Biochemist: Which surface of the target does the binder cover?

Structural biologist: The target is a chemotaxis protein from Rhodoblastus, possibly just one domain of it. The binder, a 67-residue minibinder, lays its third and fourth helices over a largely hydrophobic helical face and neighbouring loops. All structures and effects on binding here are predicted, not measured.

Biochemist: These are the sequences we begin with.

Target: MRKNILAAASGAILALSPMAFAHPADKYIAKAMLMTAAADVTFDSKHAFEEFNMGRGKFLTGMTGNIYVFCFNAADGKFVAQGNVNAKDLLGTDVRALKDPTGKAYGEEIYAAGQKEGVIGEVTYMFGKPTDPKPAHKTSYVTRVNADYACGVGYYD

Starting binder: MKEIIKIIMDENDEDKAIEFARKHGFVTDDSDLIFAYLFAAYQIAKKGGNKKLIEMVLKEIEELLSE

How does the candidate A41D/K47R/V57R/E60Q fare?

Structural biologist: It scores far below the starting design, with no reliable binding pose. In the start, binder Ala41, Val57 and Glu60 all touch target Met35, and Lys47 meets target Phe43. Putting charges at 41 and 57, beside a hydrophobic methionine, is plausibly costly, though the four substitutions cannot be separated.

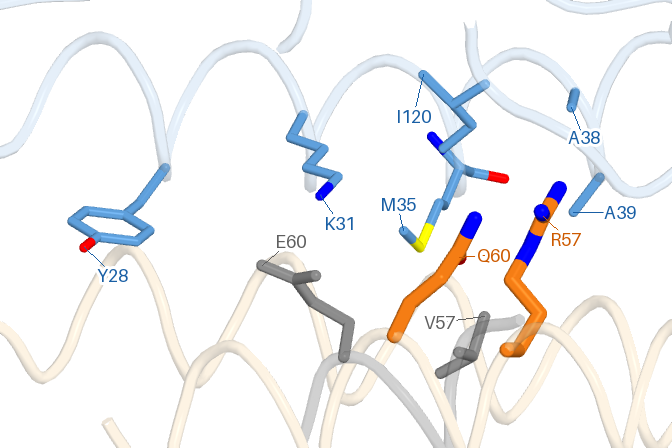
E60Q and V57R overlaid on the earlier pose near target Lys31 and Met35, with old side chains gray, new ones orange and target residues blue. In every panel, a dashed line is a polar contact in that particular model; the discussion ignores those that don't recur across predictions.

Biochemist: What about Y37D/L38V/E63P?

Structural biologist: This falls far below the start, and its placement is uncertain. Binder Tyr37 normally lies against target Ala32, Met33, Thr36 and Thr61 and hydrogen-bonds to the Lys58 backbone. Aspartate lacks that reach, valine shortens the side chain facing target Ala32, and proline may disrupt the binder's fourth helix.

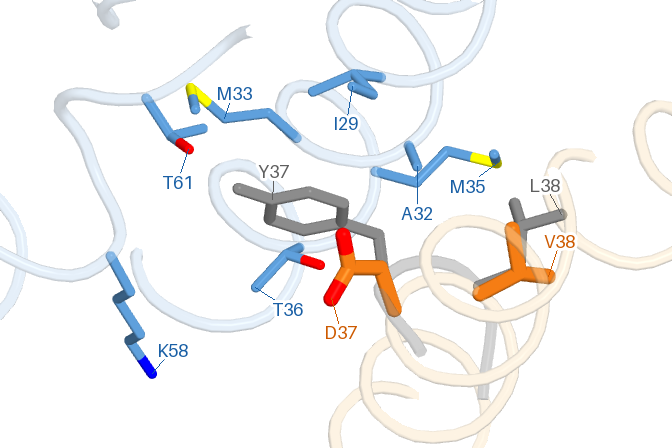
Y37D and L38V beside target Ala32, Met33, Thr36 and Lys58.

Biochemist: And I34F/Y37W/E60I/E63F?

Structural biologist: It scores far below the start, with no dependable pose. Larger rings may crowd the places where binder Ile34 meets target Tyr28 and Ile29 and where Tyr37 sits. Isoleucine also cannot form Glu60's salt bridge to target Lys31.

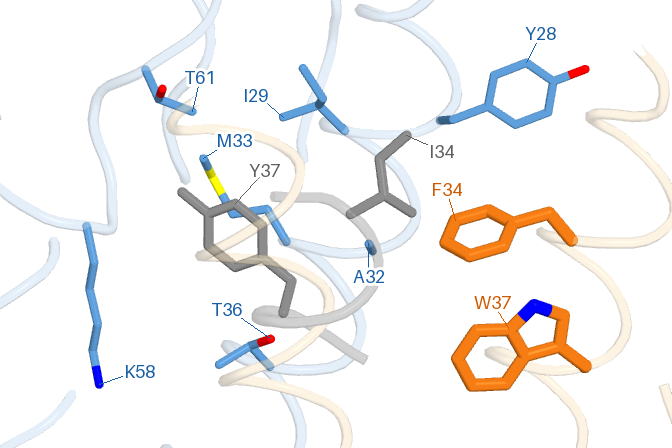
Y37W and I34F overlaid on the earlier pose near target Tyr28, Ile29 and Met33.

Biochemist: What does Y37K do alone?

Structural biologist: It scores below the start. The pose shifts, and lysine keeps the hydrogen bonds and the contacts with target Ala32 and Met33, but stops packing against Thr36 and Thr61. A thin, flexible chain seems to fill this site less well than tyrosine's ring.

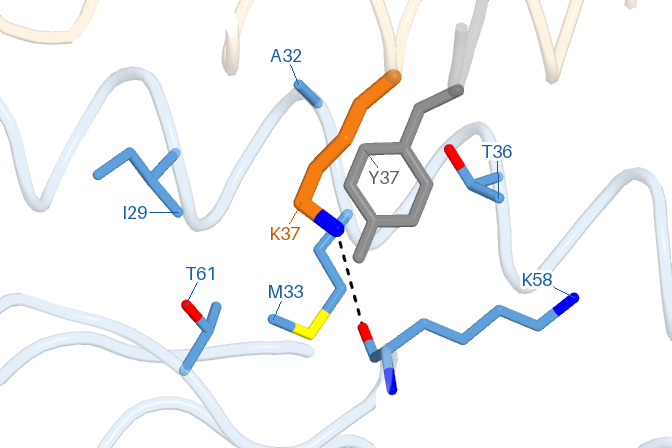
Y37K among target Ala32, Met33, Thr36, Lys58 and Thr61.

Biochemist: How about V27D/A40Q/M56F/E60Q?

Structural biologist: That candidate scores far above the start and becomes the parent, the design that further substitutions build on. In a shifted pose, binder Phe56 keeps methionine's contacts with target Gly118 and Ile120 and adds Met35, Val119 and Thr143. Gln60 gives up the Lys31 salt bridge, staying on Met35 and reaching Ile120. Gln40 settles against target Thr36, binder Leu38 gains Met35, and Asp27 makes no lasting contact. Broader packing may explain the gain, but no single substitution can claim it.

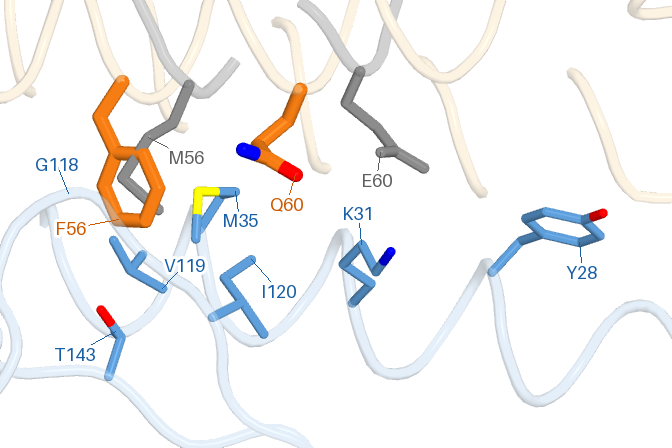
M56F and E60Q near target Lys31, Met35, Gly118, Val119, Ile120 and Thr143.

Biochemist: From that parent, what happens with Q40D/F56Q/Q60E?

Structural biologist: It comes out about level, so the parent stays. Binder Gln56 touches only target Met35 and Gly118, while Asp40 forms a salt bridge with target Lys58 and Glu60 restores the one with Lys31. Binder Leu33 and Tyr37 also pick up target Ala9 and Leu6, respectively. These gains may offset the lost packing.

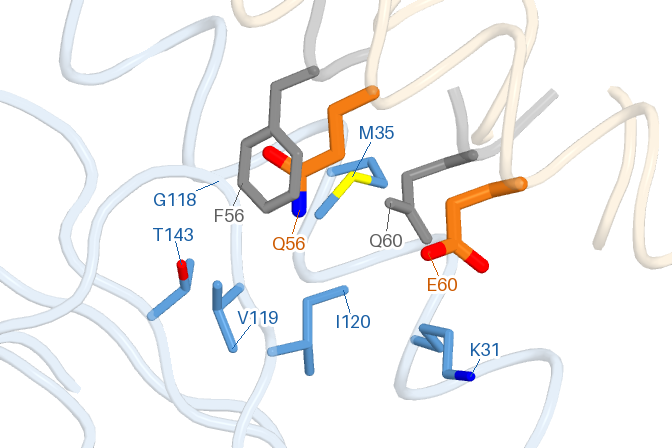
F56Q and Q60E beside target Lys31, Met35, Gly118 and Ile120.

Biochemist: And F56L by itself?

Structural biologist: Its score is essentially unchanged, and Phe56 is retained. Leucine holds target Met35, Gly118 and Ile120 but lets go of Val119 and Thr143. The ring's extra reach therefore looks dispensable in this parent.

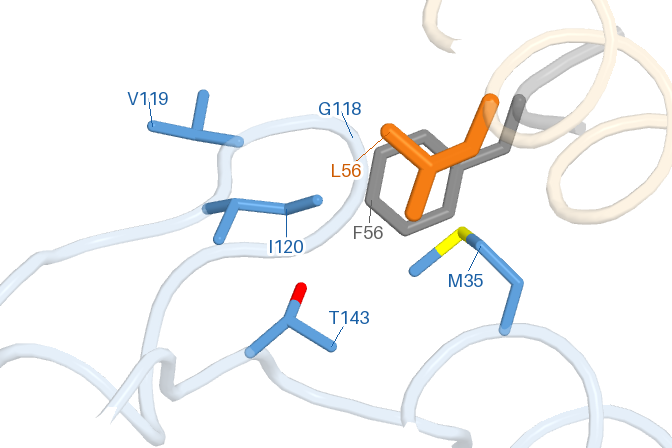
F56L against target Met35, Gly118, Val119, Ile120 and Thr143.

Biochemist: Where does I44F land?

Structural biologist: Below the parent. Binder Ile44 fits against target Ala39, Asp40 and Phe43, and phenylalanine loses the Asp40 contact. A compact, branched side chain probably follows this stretch of helix better than a flat ring.

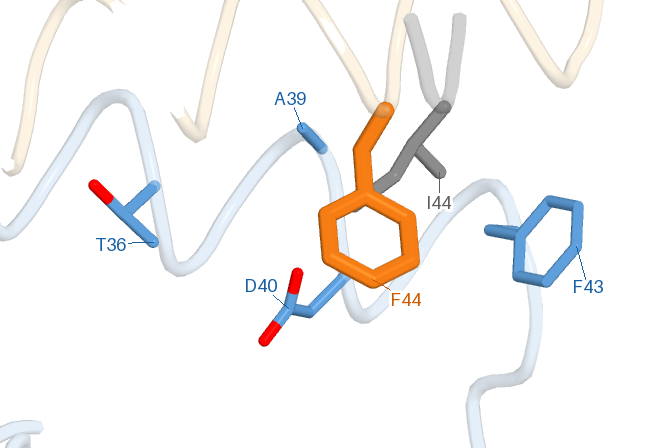
I44F next to target Ala39, Asp40 and Phe43.

Biochemist: What is the result of I34R/Y37L/L38F?

Structural biologist: It scores far below the parent and cannot be placed with confidence. Arginine brings charge to the hydrophobic patch of target Tyr28 and Ile29, leucine removes the ring and hydroxyl of binder Tyr37, and phenylalanine adds bulk by target Ala32 and Met35. Any of these could contribute.

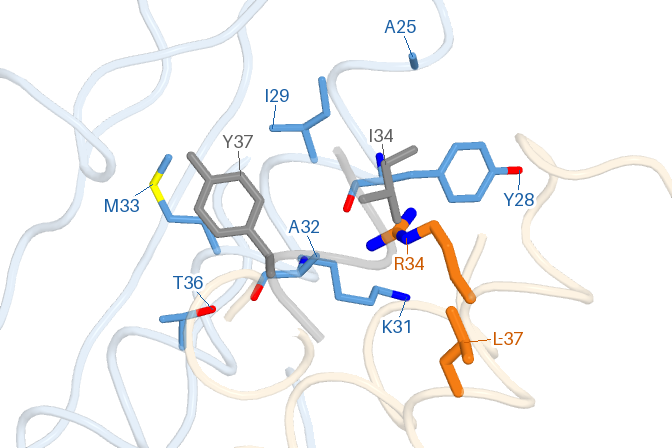
Y37L and I34R overlaid on the earlier pose near target Tyr28, Ile29, Ala32 and Met33.

Biochemist: What about K16I, in the binder's second helix?

Structural biologist: It scores above the parent and replaces it. Neither lysine nor isoleucine makes steady contact with the target. However, binder Phe20 now meets target Tyr28, and Phe26 meets Pro24 and Ala25. The effect looks indirect, perhaps through how the second helix and following loop sit.

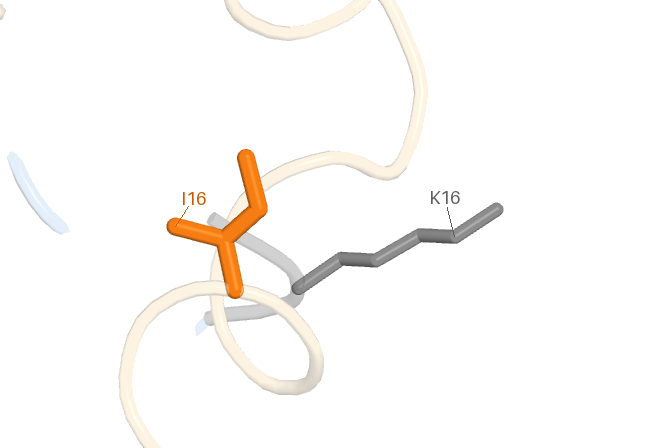
K16I with the old binder overlaid on the new pose, and no target residue near enough to draw.

Biochemist: How does D10S/F20L/L64M compare?

Structural biologist: This one ends up below the parent. Binder Leu20 loses phenylalanine's contact with target Tyr28, and Leu53 leaves target Thr42. Met64 adds target Lys31 to its Tyr28 contact and Gln40 gains a hydrogen bond to target Lys58, apparently without compensating. Position 10 stays off the interface.

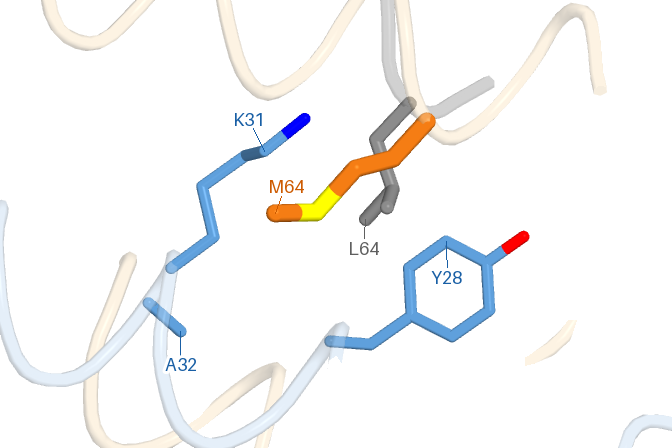
L64M beside target Tyr28, Lys31 and Ala32.

Biochemist: And E3K/F39R/L64I?

Structural biologist: It scores above the parent, and all three substitutions carry forward. Binder positions 3 and 39 have no stable target contact before or after, while Ile64 keeps target Tyr28 and adds Lys31. Binder His24 now packs against Tyr28 and hydrogen-bonds to it, and Tyr37 trades packing on target Thr36 and Thr61 for a hydrogen bond to Thr61. Met64 also reached Lys31, so that contact alone is a doubtful explanation.

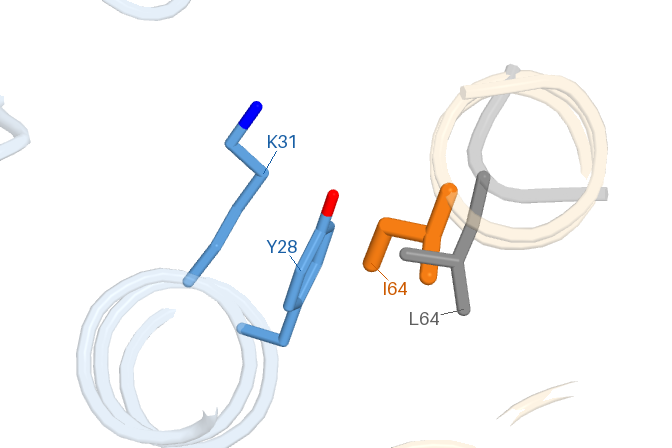
L64I beside target Tyr28 and Lys31.

Biochemist: What does A41I do?

Structural biologist: The score drops far below the parent's. Where alanine touches target Met35, isoleucine also reaches Ala32 and Thr36. But binder Ile34 loses target Ile29, and Tyr37 loses its backbone hydrogen bond to Thr36 and its packing on Lys58. The larger side chain seems to wedge the helices apart, gaining contacts at its neighbours' expense.

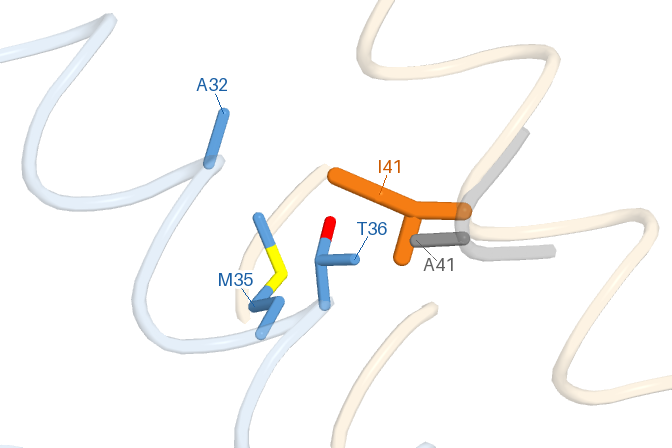
A41I near target Ala32, Met35 and Thr36, with the old binder overlaid on the new pose.

Biochemist: How about F26V/D30L/Q40N/K47F?

Structural biologist: It scores below the parent. Binder Val26 no longer reaches target Tyr28, and the shorter Asn40 only grazes Thr36 and Lys58, losing glutamine's hydrogen bond. Binder Leu38 also loses target Met35. Leu30 adds target Met63 and Phe47 stays on Phe43, but the losses appear to weigh more.

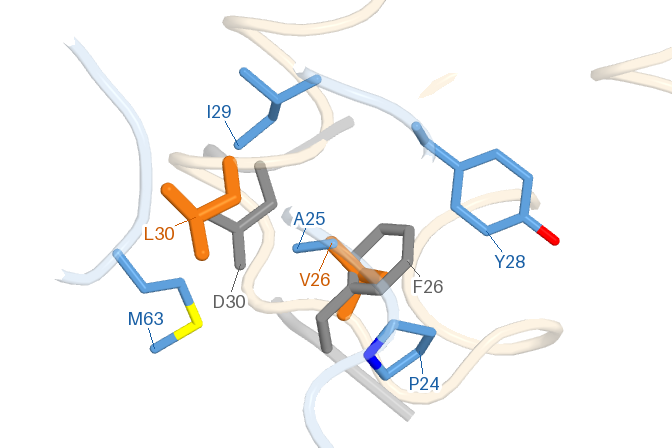
F26V and D30L near target Pro24, Ala25, Tyr28 and Met63.

Biochemist: And I34W/Y37A/G48M?

Structural biologist: Far below the parent, in a shifted pose. Binder Ala37 keeps only target Ala32 and the backbone hydrogen bond to Thr36, giving up Met33, Lys58 and Thr61. Trp34 meets the same residues as isoleucine, and Met48 packs against target Thr42 and Phe43, but binder Phe20 and His24 both leave Tyr28. Emptying the tyrosine's site is one likely cause.

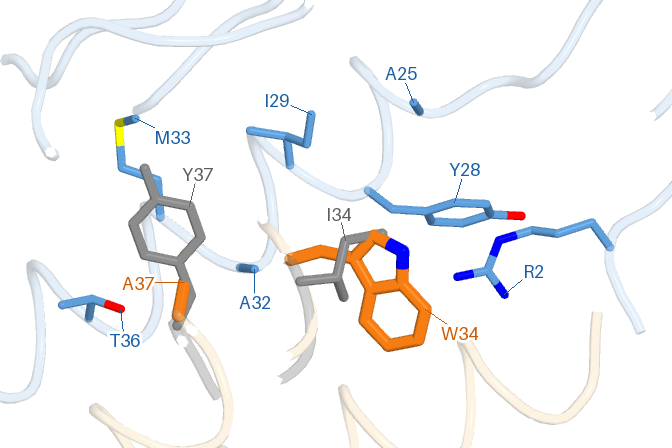
Y37A and I34W near target Tyr28, Ile29, Ala32, Met33 and Thr36.

Biochemist: What happens with Y37F/I44M/A45E/F56K?

Structural biologist: It scores far below the parent, and no convincing pose emerges. Phenylalanine lacks the hydroxyl that binder Tyr37 offers for hydrogen bonding, and methionine reshapes the contact with target Phe43. Glu45 puts charge near target Ala39, as Lys56 does near Met35 and Ile120. The hydroxyl's own share remains unknown.

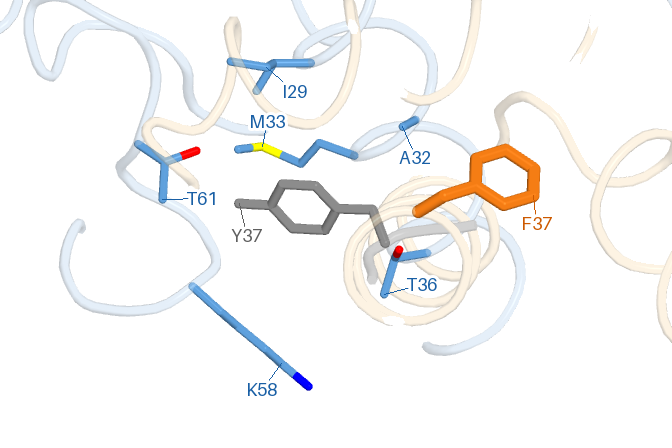
Y37F overlaid on the earlier pose near target Met33, Thr36, Lys58 and Thr61.

Biochemist: How does F26L/L33S/I34F fare?

Structural biologist: Its score lies below the parent's. Binder Leu26 loses target Pro24, Ser33 loses Ile29, and Phe34 swaps Ile29 for Ala32. Binder Asp30 and Tyr37 move onto Ile29, but the hydrogen bonds from Tyr37 to target Thr61 and from Gln40 to Lys58 disappear. The parent's aliphatic pair probably covers Ile29 better.

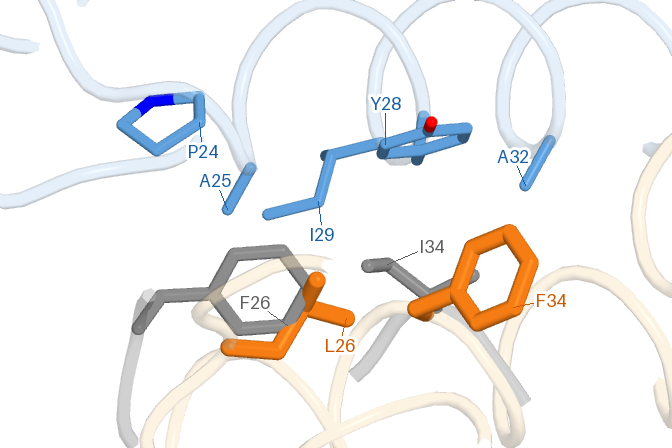
I34F and F26L near target Pro24, Tyr28, Ile29 and Ala32.

Biochemist: Which design is best overall?

Structural biologist: The one carrying E3K/K16I/V27D/F39R/A40Q/M56F/E60Q/L64I. It scores far above the start, and its interface is predicted with confidence.

Final binder: MKKIIKIIMDENDEDIAIEFARKHGFDTDDSDLIFAYLRQAYQIAKKGGNKKLIEFVLKQIEEILSE

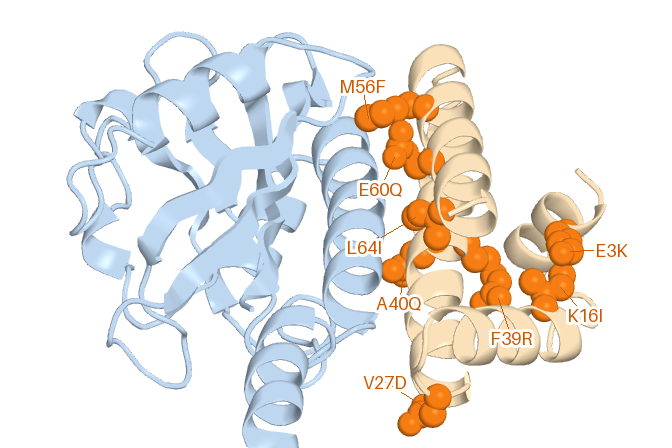
The final complex, with the target pale blue, the binder pale orange and side chains that differ from the start as orange spheres.

Biochemist: So what does this target want from a binder?

Structural biologist: The predictions favor a close fit along the target helix from Tyr28 to Phe43. At its centre they favor binder Tyr37, with a ring for packing and a hydroxyl for hydrogen bonding. Every candidate replacing it scores lower, though only lysine is tried alone. Position 41 should stay small, and 44 prefers isoleucine to phenylalanine. Leucine or isoleucine at 33, 34, 38 and 53 covers the hydrophobic face, although the support there comes from combined substitutions or contacts alone.

Binder Phe20, His24, Phe26 and Ile64 gather around target Tyr28, and Gln40 reaches target Lys58. Near target Met35 and Ile120 there is more freedom: phenylalanine and leucine serve about equally at 56, and so does glutamine when paired with acids at 40 and 60. Positions off the interface, such as 16, can matter too. The predictions argue against extra bulk where the helices already meet closely and, less directly, against charges on the hydrophobic face or smaller side chains around Tyr28.